An arginine, offering both a positive charge and a long stem to pack against, sits in a loop of the target, bacterial serine acetyltransferase.

Target sequence: MEKLKQIYYRARYHGPFQDWKVNKGNFKGRIVLFLFRIASFVRKNPVLTVLFIWYLALYRIIIEWIFNIEINWHVRAGKSLKLNHGHGSVIEASTVFGNNCTIRHLTTISNKLLPDGTYSLSPRIGNNVDIGVNAIILGDIEIGDNAIIGAGAVVTKSVPPNCVMVGNPARLLKKVYSQHSIN

Starting minibinder, 68 residues: MSEWIKEKLKEIAEEIKKRLKEKGKNPEKAEEAFEELVKEFNDQDLWFIYTNLLEDPEFFIKEFLKDQ

Structure prediction before any mutation:
């Protein structure tokens, strides 16, 4: 069964440039995602991890300290991840993105400390989700396809597909149908 | 595991069965493969598989069901 996971992840790897087109005009974002895709690929294989250990160390220095963007290399991200700016964002390792998602700056997507002292998993985010500036999305929750998370929203509960969520705590503003994220 | 994920995986399985029938192949292979996926993968992996498989069902047929 680990064999099936390995085959799936390797076969779905679309190369380090899979996010390049959607990040036209954002060279920093292109570089960040290029480095992220390589680091993510390297970390899936123990042999490559050892061989490229200096790359992984430089990845953390460059991305976290120089570009001020924390995208953990264990993050599962579908193709065409778009960064609008991206600085000050923190994306925890167990986060999952579908395809064609947009992340903006100052956004936190992370686990949550549970009453028993352990940490939850991080959010699972569907396809075509548009996440606004300074959004906070926490906990073992699901964000449905085509959802729009408004700027400054604090989301701690699952979001159905095609919903626009705003506020702290986040509440439904309206529903949308079959719309692409706005770039 | 979320019931939403299970229902979405059923939708993918039906699309894969449809495409296998169009190719004259056994649709039961799709159901068996999806049952193994649900059984063996955690929610994060299943969510990732779901979001990518809906975009490219032919890839799943090619890579997971070849020769089976």
């Amino acid at each position: 069964m680990e064999k099936l996971k390995q085959i799936y992840y390797r076969a779905r790897y679309h190369g380090p440039f899979q996010d390049w087109k959607v990040n036209k005009g954002n060279f920093k974002g292109r570089i960040v995602l290029f480095l992220f895709r390589i680091a993510s690929f390297v970390r899936k294989n123990p042999v490559l991890t050892v061989l490229f250990i200096w790359y992984l160390a430089l990845y953390r220095i460059i991305i976290e300290w120089i570009f001020n963007i924390e995208i953990n290399w264990h993050v599962r991200a579908g193709k065409s991840l778009k960064l609008n700016h991206g600085h000050g964002s923190v994306i925890e390792a167990s986060t999952v993105f579908g395809n064609n998602c947009t992340i903006r700056h100052l956004t936190t997507i992370s686990n949550k400390l549970l009453p028993d002292g352990t940490y939850s998993l991080s959010p699972r985010i569907g396809n075509n989700v548009d996440i606004g500036v300074n959004a906070i999305i926490l906990g073992d929750i699901e964000i449905g396809d085509n959802a729009i998370i408004g700027a400054g929203a604090v989301v701690t509960k699952s979001v159905p597909p095609n919903c626009v969520m705003v506020g702290n705590p986040a509440r439904l503003l309206k529903k949308v149908y079959s719309q692409h994220s706005i770039n | 595991m979320s019931e939403w994920i299970k229902e979405k995986l059923k939708e993918i399985a039906e699309e894969i069965k449809k495409r296998l029938k169009e190719k004259g192949k056994n649709p039961e292979k799709a159901e068996e493969a999806f049952e193994e996926l649900v059984k063996e993968f955690n929610d994060q992996d299943l969510w990732f598989i779901y979001t990518n498989l809906l975009e490219d069902p032919e890839f799943f047929i090619k890579e997971f069901l070849k020769d089976q």

That arginine is the target's R124. All mutations below are in the binder, each made on the best design so far. Structures and outcomes alike are computed, and none has been checked by experiment.

## Trial 1: E63D

E63D shortens an acid in helix 4, whose partners are unknown because the starting design cannot be placed reliably on the target. The mutation is predicted to be tolerated, without gain. Placement stays uncertain, and E63 remains.

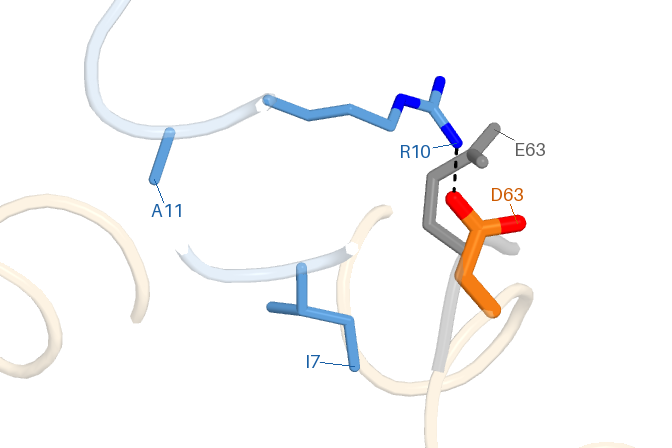
E63D near target I7, R10 and A11, with the old side chain gray, the new one orange and target residues blue. The close-ups each come from a single predicted structure, whose polar contacts are dashed; the text counts only contacts that most of the models share.

## Trial 2: W4I

W4I trades a helix 1 tryptophan, also without known partners, for a smaller branched residue. Predicted affinity is about the same. No clear binding mode emerges, so W4 stays.

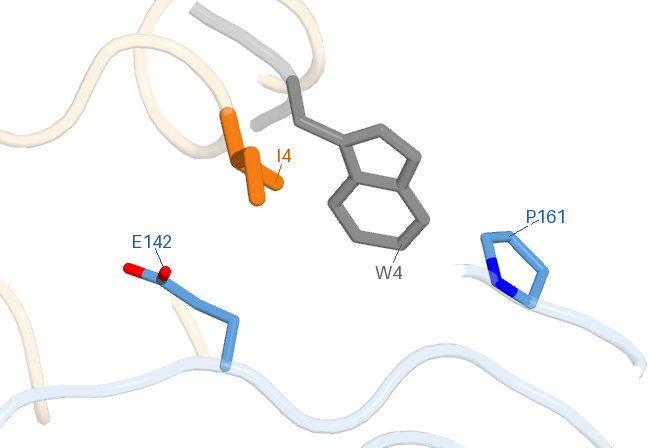
W4I beside target E142 and P161.

## Trial 3: I49A

I49A trims a hydrophobic side chain in helix 3, its contacts likewise undefined. Predicted binding hardly changes. The docking remains unresolved, and the starting design stands.

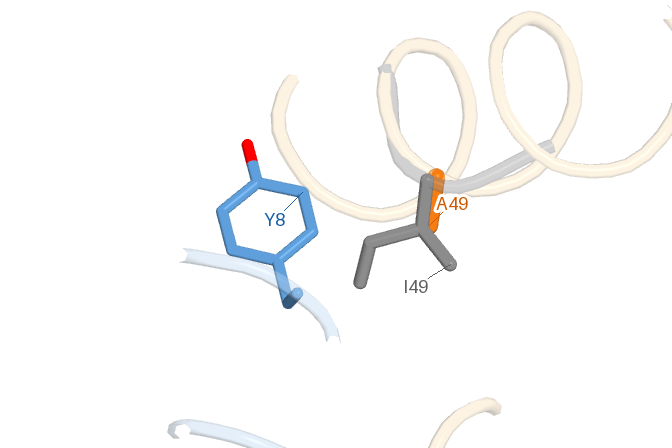
I49A beside target Y8.

## Trial 4: L53F

L53F replaces a helix 3 leucine of unknown contacts with an aromatic residue. It is predicted to be advantageous and is carried forward. The binder now docks in a defined way, yet F53 makes no consistent contact with the target. The benefit may be indirect, perhaps through packing within the binder.

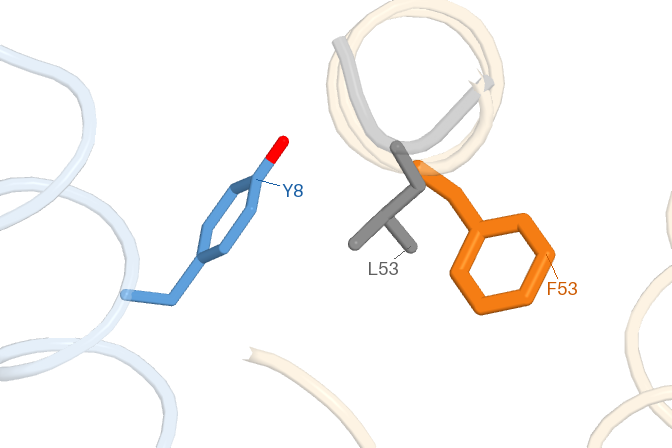
L53F with target Y8.

## Trial 5: W47Y

W47Y alters a helix 3 tryptophan that lies against target V96, R124, I125, G126 and E142 and hydrogen-bonds to the I125 backbone. Predicted affinity is lower, so W47 stays. The variant cannot be placed reliably, suggesting that this design depends on the broad indole ring or its hydrogen bond.

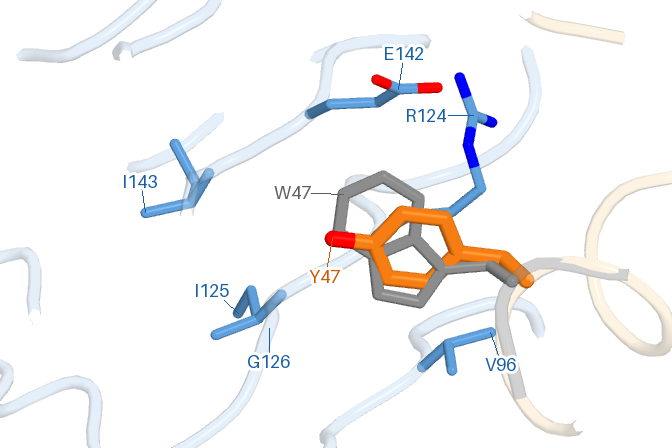
W47Y among target V96, R124, I125, G126 and E142.

## Trial 6: F53I+E55L+F60D

In helix 3, E55 forms a salt bridge with target K79 and a hydrogen bond with target N99. Neither F53 nor helix 4's F60 touches the target consistently. Replacing all three is predicted to be severely damaging and is discarded. The defined docking disappears, possibly through lost polar bonds or disturbed packing within the binder.

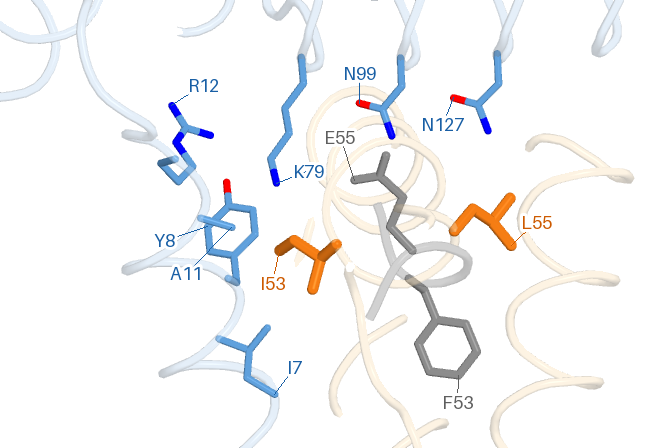
E55L and F53I with target Y8, K79 and N99.

## Trial 7: Q44W+N52D+E55Q+F59M

Q44, in helix 3, nestles among target R76, V96, L121 and R124, hydrogen-bonding to R124 and the backbone of S94 and S122. Binder N52 grazes target N99, E55 pairs with target K79, and F59 rests on target I7. The variant is far inferior by the score and is dropped. No reliable arrangement survives. Tryptophan probably cannot reproduce glutamine's hydrogen bonds, though no mutation is isolated.

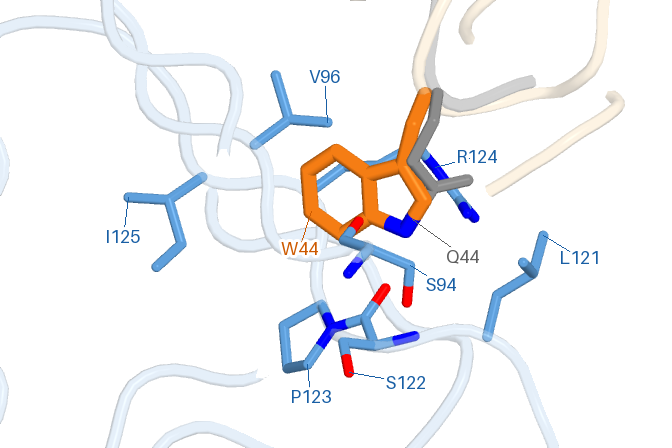
Q44W, overlaid on the earlier pose, with target S94, V96, S122 and R124.

## Trial 8: F41L+N52Q+E55D

The binder's loop residue F41 leans on target K5, N52 brushes target N99, and E55 bonds to target K79 and N99. Together the mutations are predicted to stabilize the complex, and all are kept.

L41 has no lasting contact, Q52 hydrogen-bonds to target N99, and D55 retains the salt bridge. Elsewhere, binder T51 meets target G126, E63 pairs with target R10, K66 brings a like charge near that arginine, and F59 leaves target I7. Glutamine's extra reach may help, but the credit belongs to the set.

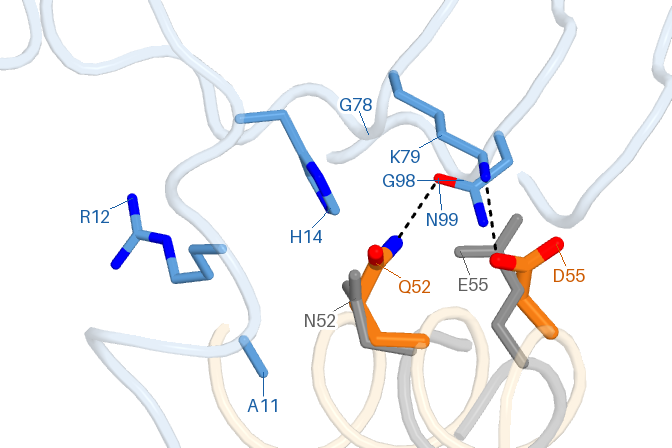
E55D and N52Q with target K79 and N99.

## Trial 9: L54Y

L54Y enlarges a helix 3 residue that only skims target N127 and D145. Predicted binding is much stronger, and the mutation is retained. Y54 has no consistent partner, and binder F48, D55 and D67 lose packing against target G78, N99 and K3, respectively. These contacts do not explain the gain.

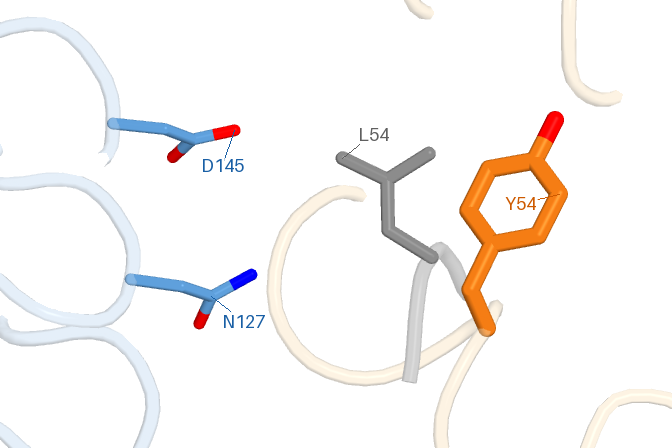
L54Y beside target N127 and D145.

## Trial 10: E40Q+D43P+D55P

E40, in helix 2, touches target K3. In helix 3, D43 lies against target R124 and D55 pairs with target K79. Predicted affinity is far lower, and the set is rejected. Q40 now meets target M1, P43 meets target L121, and P55 merely grazes target N99. The salt bridge is gone, and proline, lacking a backbone amide hydrogen, may also distort the helix.

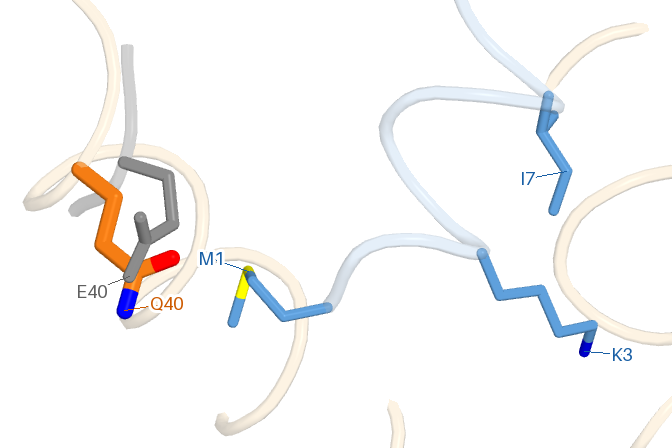
E40Q with target M1, K3 and I7.

## Trial 11: E63M

E63M removes an acid that now only brushes target R10. The result is inferior by the score, so E63 stays. M63 settles against target I7 and the binder shifts. The hydrophobic contact may not compensate for losing a negative charge near the arginine.

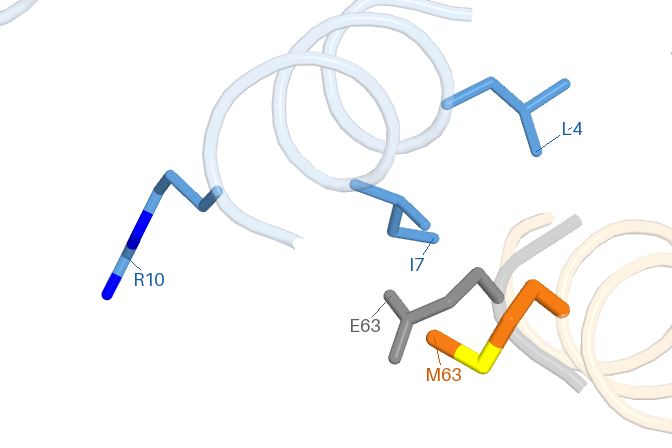
E63M with target L4, I7 and R10.

## Trial 12: D45Y+Y50H+F59D

In helix 3, D45 hydrogen-bonds to target Y8 and forms a salt bridge with target R76, while Y50 hydrogen-bonds to target D145. Helix 4's F59 covers target R10, A11 and R12. The combination is predicted to destabilize the complex greatly and is not kept. Placement becomes uncertain, plausibly because charge pairing and aromatic packing are removed together.

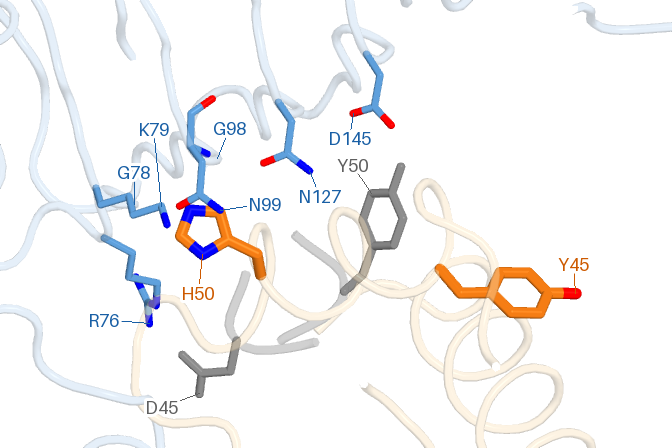
Y50H and D45Y, overlaid on the earlier pose, with target R76, N127 and D145.

## Trial 13: S2G+W47A+E63H

The binder's loop residue S2 hydrogen-bonds to target E142, W47 covers the patch around target V96 and R124, and E63 skims target R10. Predicted binding is far weaker, and the mutations are dropped. The binder has no dependable position. Losing the large ring is a likely cause, though the other changes may contribute.

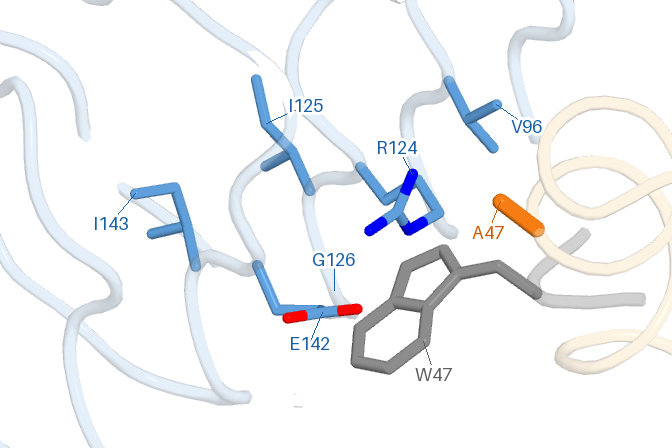
W47A, overlaid on the earlier pose, with target V96, R124 and I125.

## Trial 14: S2R

S2R puts a positive charge in place of the serine bonded to target E142. It is predicted to be damaging, so S2 remains. R2 finds no steady partner, and binder W4 loses target V159, P160 and P161, although F48 regains target G78. A nearby opposite charge does not guarantee a salt bridge, and arginine may simply be too long here.

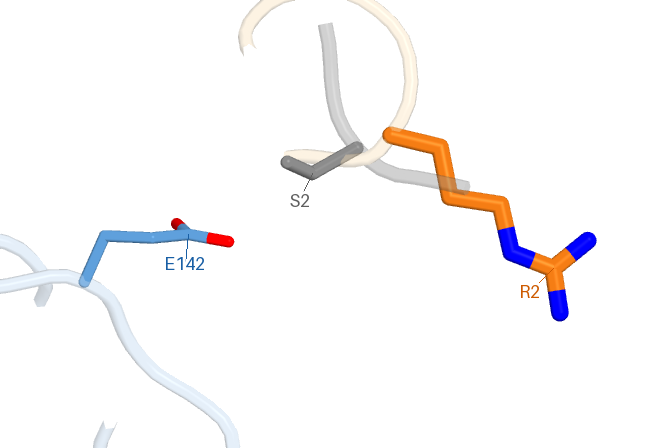
S2R beside target E142.

## Trial 15: S2Y+E36W+W47E+F48G

S2 bonds to target E142, while helix 2's E36 has no regular partner. W47 occupies its patch, and neighboring F48 presses on target R76, A77 and V96. Predicted affinity is much lower, and nothing is kept. The docking is again unresolved. Stripping both rings and placing an acid near target E142 probably contribute.

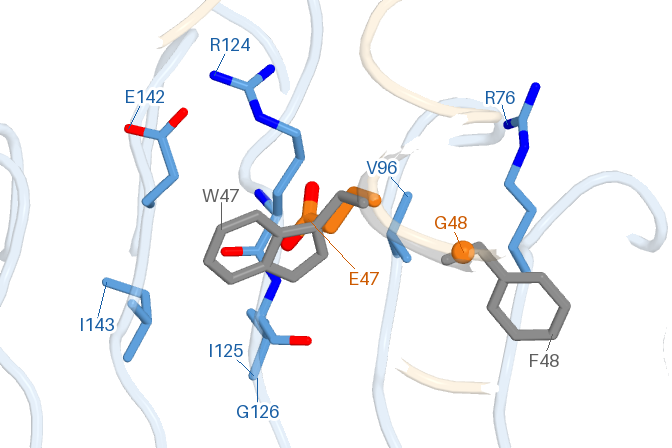
W47E and F48G, overlaid on the earlier pose, with target R76, V96, R124 and E142.

## Trial 16: L37M+E40M+W47Y+Y54K

In helix 2, L37 touches target I7 and E40 touches target K3. W47 holds its patch and its bond to the target's I125 backbone, while Y54 lacks a steady contact. This variant is superior by the score and is adopted.

The binder shifts. M37 still meets target I7, M40 spreads over target M1, L4 and K5, and K54 forms a salt bridge with target D145. Y47 covers the same patch but hydrogen-bonds to target E142. That acid loses binder S2 and W4 and pairs with binder K8, while W4 moves onto target R124.

W47Y alone was predicted to be damaging in trial 5, so either the changed surroundings suit tyrosine or the other mutations outweigh its cost.

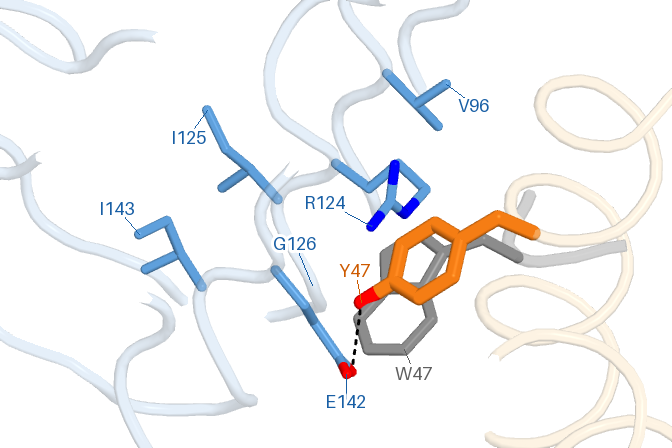
W47Y with target V96, R124, I125, G126 and E142.

## What the target favors

The best design overall comes from trial 16 and is far superior to the start by the score. Relative to the start, it carries L37M+E40M+F41L+W47Y+N52Q+L53F+L54K+E55D.

Final sequence: MSEWIKEKLKEIAEEIKKRLKEKGKNPEKAEEAFEEMVKMLNDQDLYFIYTQFKDDPEFFIKEFLKDQ

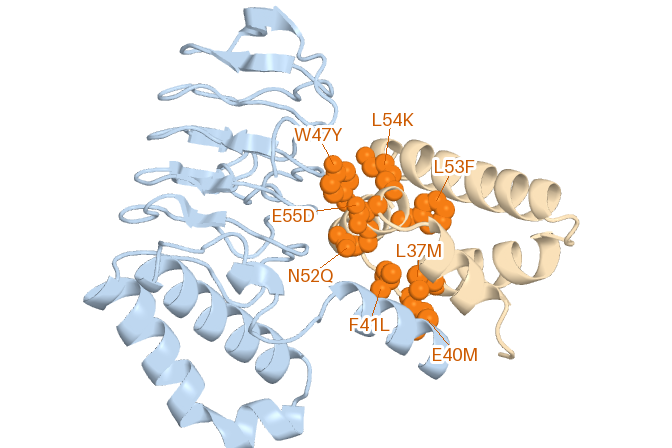
The whole final complex, with the target pale blue, the binder pale orange and side chains that differ from the start as orange spheres.

The predictions favor an interface centered on binder helix 3. Aromatic residues at 47 and 48 cover the target surface around V96, R124 and R76. Beside them, glutamine at 44 bonds to the target's S94 and S122 backbone, and aspartate at 45 engages target Y8 and R76. Farther along, Q52 and D55 supply polar partners for target N99, and lysine at 54 complements target D145. Most of these preferences rest on modelled contacts and combined mutations.

On the flanks, the modelled complex places hydrophobic residues at binder 37, 40, 60 and 64 against the target's first helix, an acid at 63 by target R10, and a base at 8 by target E142. Phenylalanine at binder 53 is favored despite having no steady target contact.

The predictions disfavor arginine at binder 2 and methionine at 63. They also argue against combinations that strip the rings from 47 and 48, put bulky aromatics at 44 or 45, introduce acids at 59 or 60, or place prolines in helix 3.